Substitutions in a minibinder against a 16S rRNA methyltransferase

The target is 16S rRNA (guanine(1405)-N(7))-methyltransferase from Chloroflexus.

Target sequence: MTNCETQLAELVAAVQTSARYRTIDRQLVERVGREALSRYPSLKAAIKATKSQLHQMIGAYAERTPPYDQWLAELQQAPDVASRKVICQRLLASHASTRERLAVLDRLYPACLGDQPPQRILDLGCGFNPLAVPWMNVPATTFYAAYDIDTALCSFVGAVLPLLGVQGSADVCDLVTGPPPVAADVALVLKVIPLLEQQRRGAGADLLRAIQAPRLVVSFPTRSLGGRNVGMLETYRRYMTTLAATEGWSPHEIVLPGELVFIIRR

Starting binder: SKEEVMEKYGSSEEEFEELVMRFKNFLGKENVEVDEDGQISIKIDGERIPLSGHEEERLEEVRIRKMLEGDEEAFEELKRELLS

Here is the predicted structure of the unmutated complex.
Amino acid sequence: MTNCETQLAELVAAVQTSARYRTIDRQLVERVGREALSRYPSLKAAIKATKSQLHQMIGAYAERTPPYDQWLAELQQAPDVASRKVICQRLLASHASTRERLAVLDRLYPACLGDQPPQRILDLGCGFNPLAVPWMNVPATTFYAAYDIDTALCSFVGAVLPLLGVQGSADVCDLVTGPPPVAADVALVLKVIPLLEQQRRGAGADLLRAIQAPRLVVSFPTRSLGGRNVGMLETYRRYMTTLAATEGWSPHEIVLPGELVFIIRR
Amino acid sequence: SKEEVMEKYGSSEEEFEELVMRFKNFLGKENVEVDEDGQISIKIDGERIPLSGHEEERLEEVRIRKMLEGDEEAFEELKRELLS
């Protein structure tokens, strides 16, 4: 094992002993750690930089793992679909990024999913969004394929999807390296692009080009700027309209509280 | 104060901490400080400059423009404004 490989192994071990990052996909931690080792002169500095990057990717989850076992038990014990939907609404409200969508879920997903029910949906960087399946009005034959970087989240989502009336799976995927190699009718890329672009400029555009779906739902967070920073909105618009023009895609914009959404047909 | 800054942006303590972390990642940890009242200051050309709420929004916009578009000029322009 080379000195660089020894340092990487030590870095990964140090990161994974932290409760904050224990369940993050090891291959992703290795990619981020390798980059940090190339940038910083000491192992200690590289470990700190790696943890900082991971914290930005997973936000509030970094401090406390949600009580996934309790949440799953509640959903399993619910007597019917309506009761599960009420539980999902409460769980979505527990996180700021999905709480903002609650007021518009009934309007958003019909606009996002199109007129025909999809056979397969990809949810890339899914977070808690799969809990919104009850508002998507998709048939039981729809396959919902969710992807994120946290193995605990993916285990929870995979167990929950059948309870919400769809077929589904959840797996880890490092989207900086590319989308999963599967085709779908719709791909959801919600509040993900900035996280990828921060890791490597162009990674977000590369992901969107590589996704095998004719419909993309791409969104950007606007919450921390109070929703009044027109320059930030214009930057996201320019990013998407420039990319869409280059690729020959047809973007449609929806402005929500705290979120800018593009529905792309291609 | 920290509470006043959070109310101004309508965000939780977590969202404020994430913003500060994004600025530290963008400018270097040593170039961003937050005092006990939640005031963000940045270091540019040896000078430490407290940021207004509007200037925080401008810095976040500039960070995103560099990240998404490679726009180096937006940051240089903001630096000139902050130092004047």

Nothing here is measured at the bench: the structures and all effects on binding are computed predictions.

1. Problem: What does I64V, in the binder's third helix, do to binding? Solution: The variant is predicted to bind more tightly and becomes the parent. Isoleucine rests against target M232 and Y236, while the smaller valine keeps Y236. Elsewhere, binder E15 loses its packing and salt bridge with target R223. These lost contacts do not explain the gain.

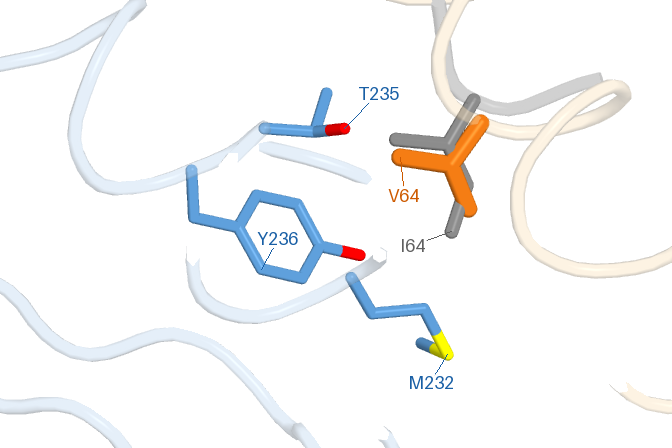
I64V beside target M232, T235 and Y236, with the old side chain gray, the new one orange and target residues blue. Throughout, dashed lines are the polar contacts of just the one model drawn; the text goes by what most predictions agree on, which may be fewer bonds.

2. Problem: How does Y9L fare in the binder's first helix? Solution: It is predicted to weaken binding, so the parent stays. Tyrosine lies against target L225, whereas the leucine variant cannot be placed reliably on the target. Hydrophobic character alone may not replace the ring's reach or its hydroxyl.

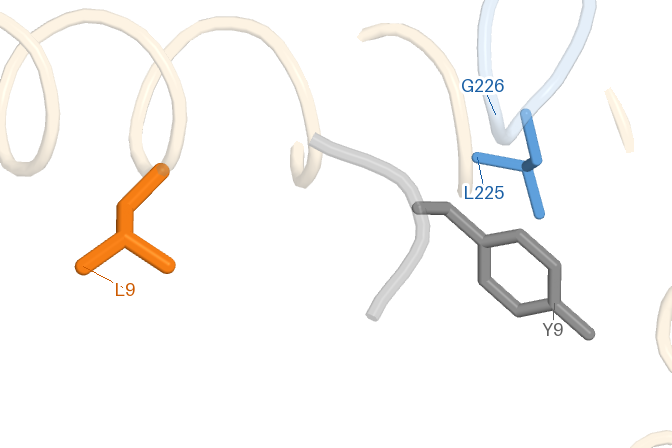
Y9L, laid onto the parent's pose, near target L225 and G226.

3. Problem: What follows from M21E in the binder's second helix? Solution: This substitution is expected to hurt and is dropped. Methionine packs against target H55 and Q56; with glutamate, the binding arrangement is uncertain. A plausible cost is stripping water from a charged group where an uncharged side chain fits.

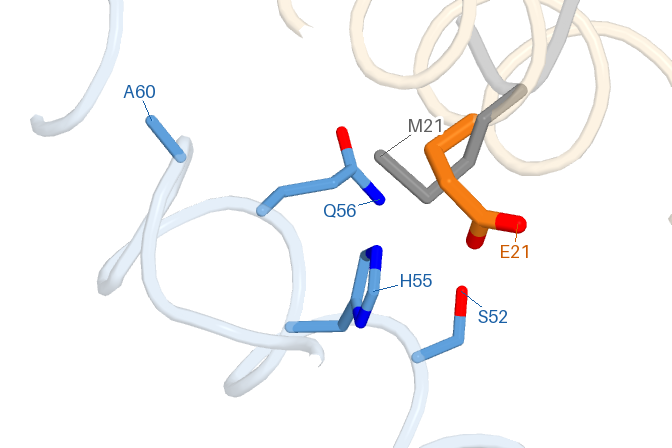
M21E with target S52, H55, Q56 and A60.

4. Problem: What if the binder takes N25S in its second helix and G70E in a loop? Solution: Predicted binding is about the same, and neither is kept. Serine retains asparagine's hydrogen bond to target Q56 but gives up the packing there and the bond to target S52. Glutamate packs and forms a salt bridge with target R201, which glycine only grazes. Loss and gain may cancel, or both may matter little.

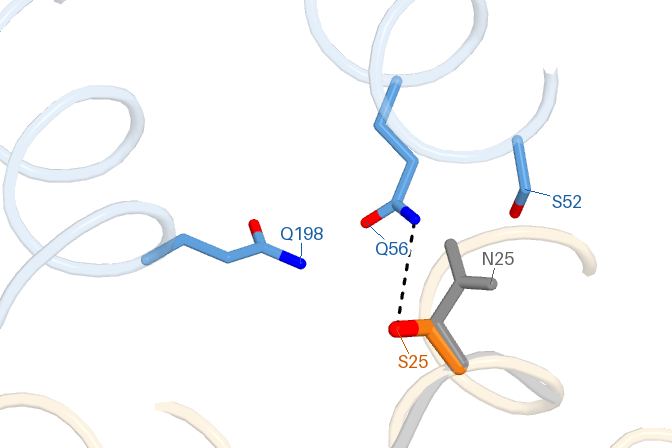
N25S with target S52, Q56 and Q198.

5. Problem: How does the binder respond to S11T in a loop plus E15D in its second helix? Solution: The variant roughly matches the parent in silico and does not replace it. Neither serine nor threonine engages the target steadily. Binder E15 only brushes target R223, and aspartate is similarly marginal against target A96 and R223, so there seems little to disturb.

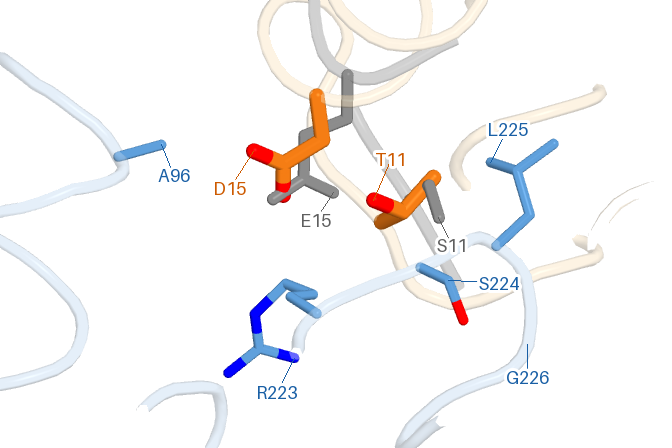
E15D and S11T with target A96, R223, S224, L225 and G226.

6. Problem: What is the effect of E61G in the binder's third helix? Solution: The variant is predicted to bind more weakly and is set aside. Glutamate sits against target G231; glycine loses that contact and just grazes target M232, although binder V64 gains packing against target T235. The missing side chain and glycine's tendency to loosen helices could both contribute.

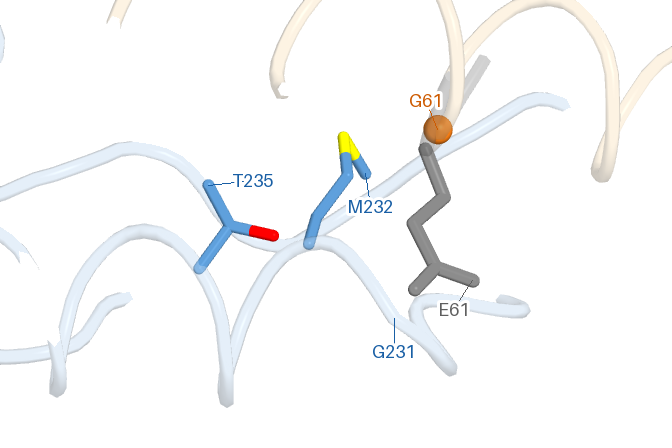
E61G with target G231, M232 and T235.

7. Problem: What about E61Y at the same binder position? Solution: It underperforms in silico, and glutamate stays. The parent's contact with target G231 gives way to a complex with no dependable arrangement. The ring may be too bulky so near the target's backbone. Together with glycine, this suggests a preference for a flexible side chain of intermediate size, though charge may also matter.

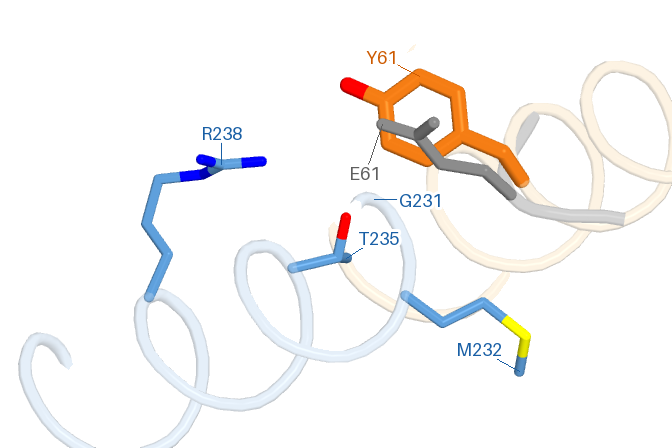
E61Y with target G231, M232, T235 and R238.

8. Problem: What comes of pairing Y9V and E15A, in the binder's first and second helices? Solution: Binding is predicted to weaken greatly, and the pair is dropped. In the parent, tyrosine leans on target L225 and glutamate skims target R223; the variant has no trustworthy placement. Losing tyrosine fits the Y9L result, but the two substitutions' shares cannot be separated.

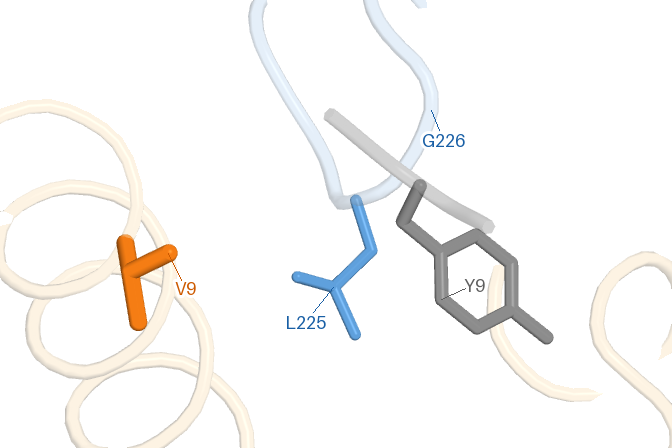
Y9V, laid onto the parent's pose, near target L225 and G226.

9. Problem: How does M21N perform in the binder's second helix? Solution: Weaker binding is predicted, so methionine remains. Its contacts with target H55 and Q56 have no clear counterpart, because the variant's position is uncertain. Since neutral asparagine and charged glutamate both underperform, the likelier common cause is loss of methionine's long nonpolar surface.

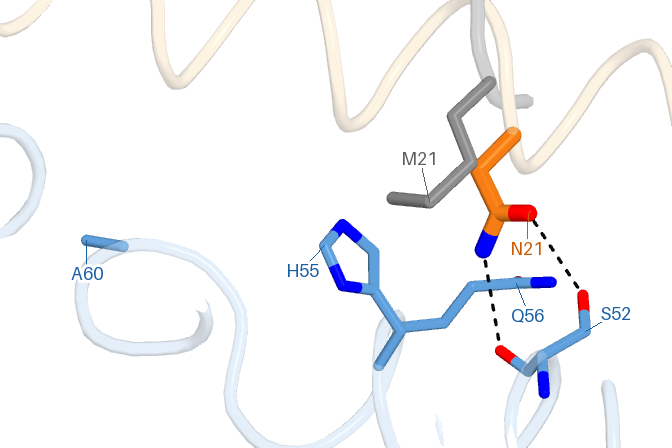
M21N with target S52, H55, Q56 and A60.

10. Problem: What happens with E57Q in the binder's third helix? Solution: This variant is predicted to bind far more tightly and becomes the parent, retaining I64V. Both residues make a backbone hydrogen bond to target N229. The gains lie elsewhere: binder E14 hydrogen-bonds to the backbone of target A96, and binder E60 packs against and hydrogen-bonds to target S224. Removing a negative charge from a glutamate-rich helix may ease repulsion and let it settle against this target loop.

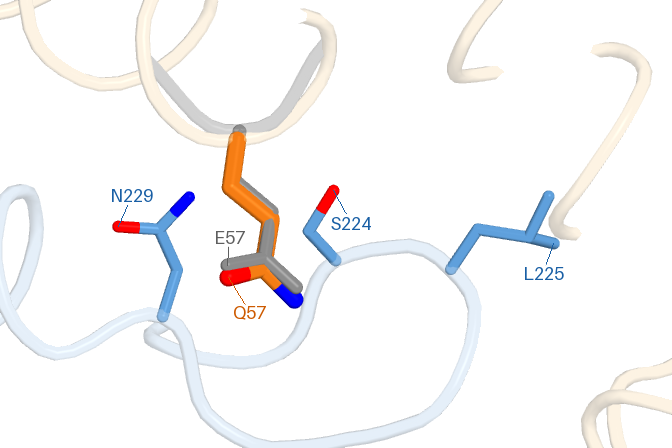
E57Q with target S224, L225 and N229.

11. Problem: How do Y9T and E18I, in the binder's first and second helices, act together? Solution: They are expected to hurt badly, and neither is carried forward. Threonine loses tyrosine's contact, which in this parent is with target G226. Isoleucine trades glutamate's hydrogen bond to the backbone of target A60 for packing against target H55, Q56 and L225. The binder shifts, bringing its E15 against target L225 and G226 and its M21 against target S52, while its E14 loses target A96 and a salt bridge to target R99. The new packing apparently cannot repay the losses, though neither substitution can be blamed alone.

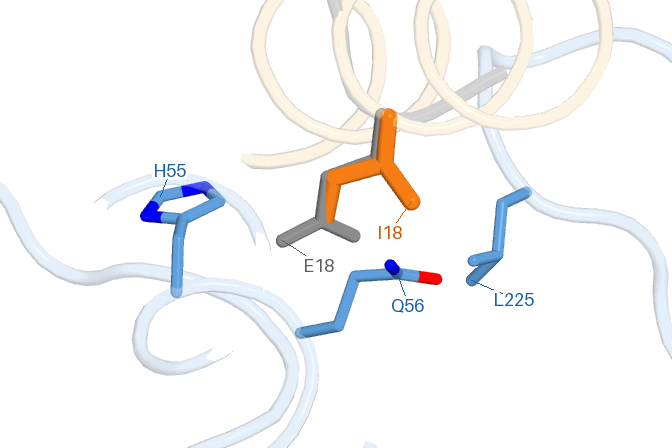
E18I, with the parent laid onto the variant's pose, beside target H55, Q56 and L225.

12. Problem: What does Y9L do in the first helix of the current parent? Solution: Here it is predicted to weaken binding greatly, and tyrosine stays. The parent's ring rests on target G226, while the leucine variant again lacks a reliable placement. A flat aromatic ring may suit the exposed backbone at a glycine better than a branched side chain does.

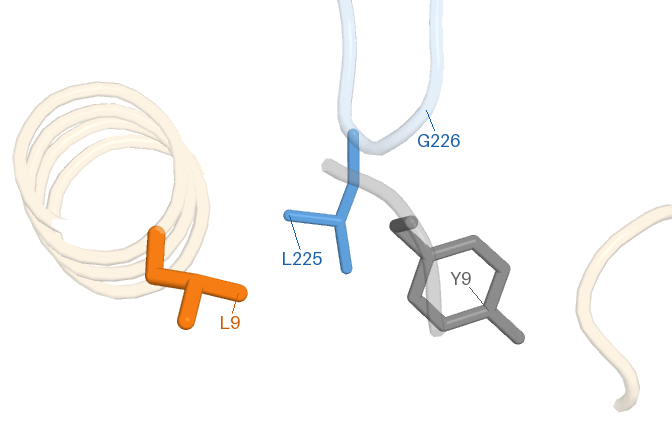
Y9L, laid onto the current parent's pose, near target L225 and G226.

13. Problem: What results from E60L with L68M, both in the binder's third helix? Solution: The variant underperforms by a wide margin in silico and is discarded. Binder L60 cannot make glutamate's hydrogen bond to target S224, and only skims that residue and target M232. Methionine keeps binder L68's contacts with target E197, Y236 and Y239, adding target P194 and F220. Meanwhile binder E14 loses target A96, and binder F16 loses target L225. The missing polar anchor may explain the decline, but neither substitution is tested alone.

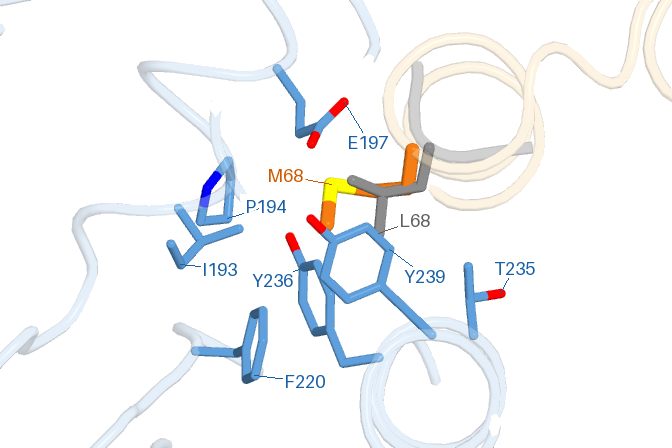
L68M with target I193, P194, E197, F220, T235, Y236 and Y239.

14. Problem: How does N25S fare alongside E56R, in the binder's second and third helices? Solution: The pair is predicted to strengthen binding, and both are kept. Serine preserves the hydrogen bond to target Q56 without asparagine's packing. Where glutamate hardly reaches target L225, the longer arginine lies against it and donates a hydrogen bond to its backbone. Binder R63 gains a hydrogen bond to target Q198. In exchange, binder E14 loses packing with target A96 and its salt bridge to target R99, and binder E60 loses packing with target S224. Arginine's contacts offer a plausible explanation, but no variant isolates it.

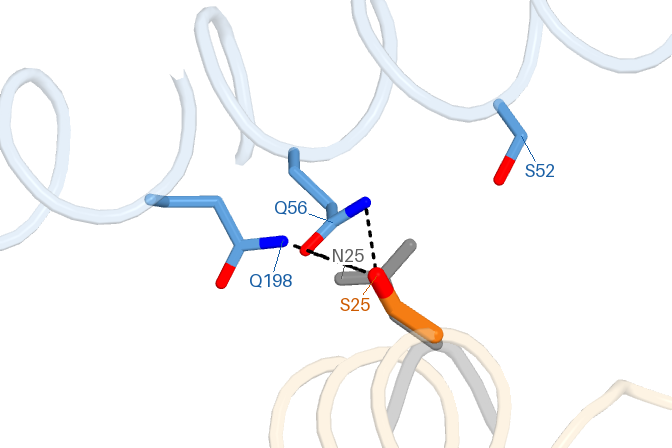
N25S beside target S52, Q56 and Q198.

The best design overall carries N25S, E56R, E57Q and I64V, and is predicted to bind far more tightly than the start.

Final binder: SKEEVMEKYGSSEEEFEELVMRFKSFLGKENVEVDEDGQISIKIDGERIPLSGHERQRLEEVRVRKMLEGDEEAFEELKRELLS

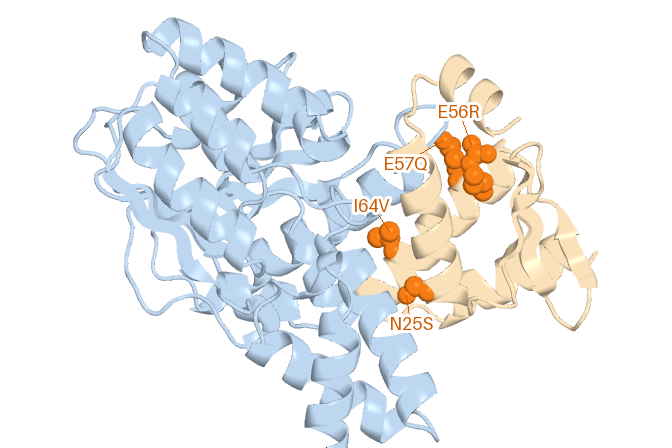
The final complex, with the target pale blue, the binder pale orange and side chains that differ from the start as orange spheres.

What, then, does this target want? Along its loop from S224 to N229, the predictions favor packing combined with hydrogen bonds. Binder Y9 covers target G226, binder F16 and L19 meet target L225, and binder E60 bonds to target S224. Neutral glutamine is strongly favored over glutamate at binder position 57. In the final model it bonds to the backbone of target L225, as does binder R56, which is favored together with S25.

In the binder's second helix, the predictions favor nonpolar M21 against target H55, with binder E18 bonding to target A60 and binder S25 to target Q56. In the third, they favor binder E61 beside target G231 and compact V64 against target T235 and Y236. Binder M67 and L68 supply further packing around target E197, though neither is varied alone.

The predictions argue against smaller, nonaromatic residues at binder position 9, glutamate or asparagine at 21, and glycine or tyrosine at 61. They also disfavor trading the hydrogen-bonding glutamates at binder positions 18 and 60 for hydrophobic residues, although that evidence comes only from paired substitutions.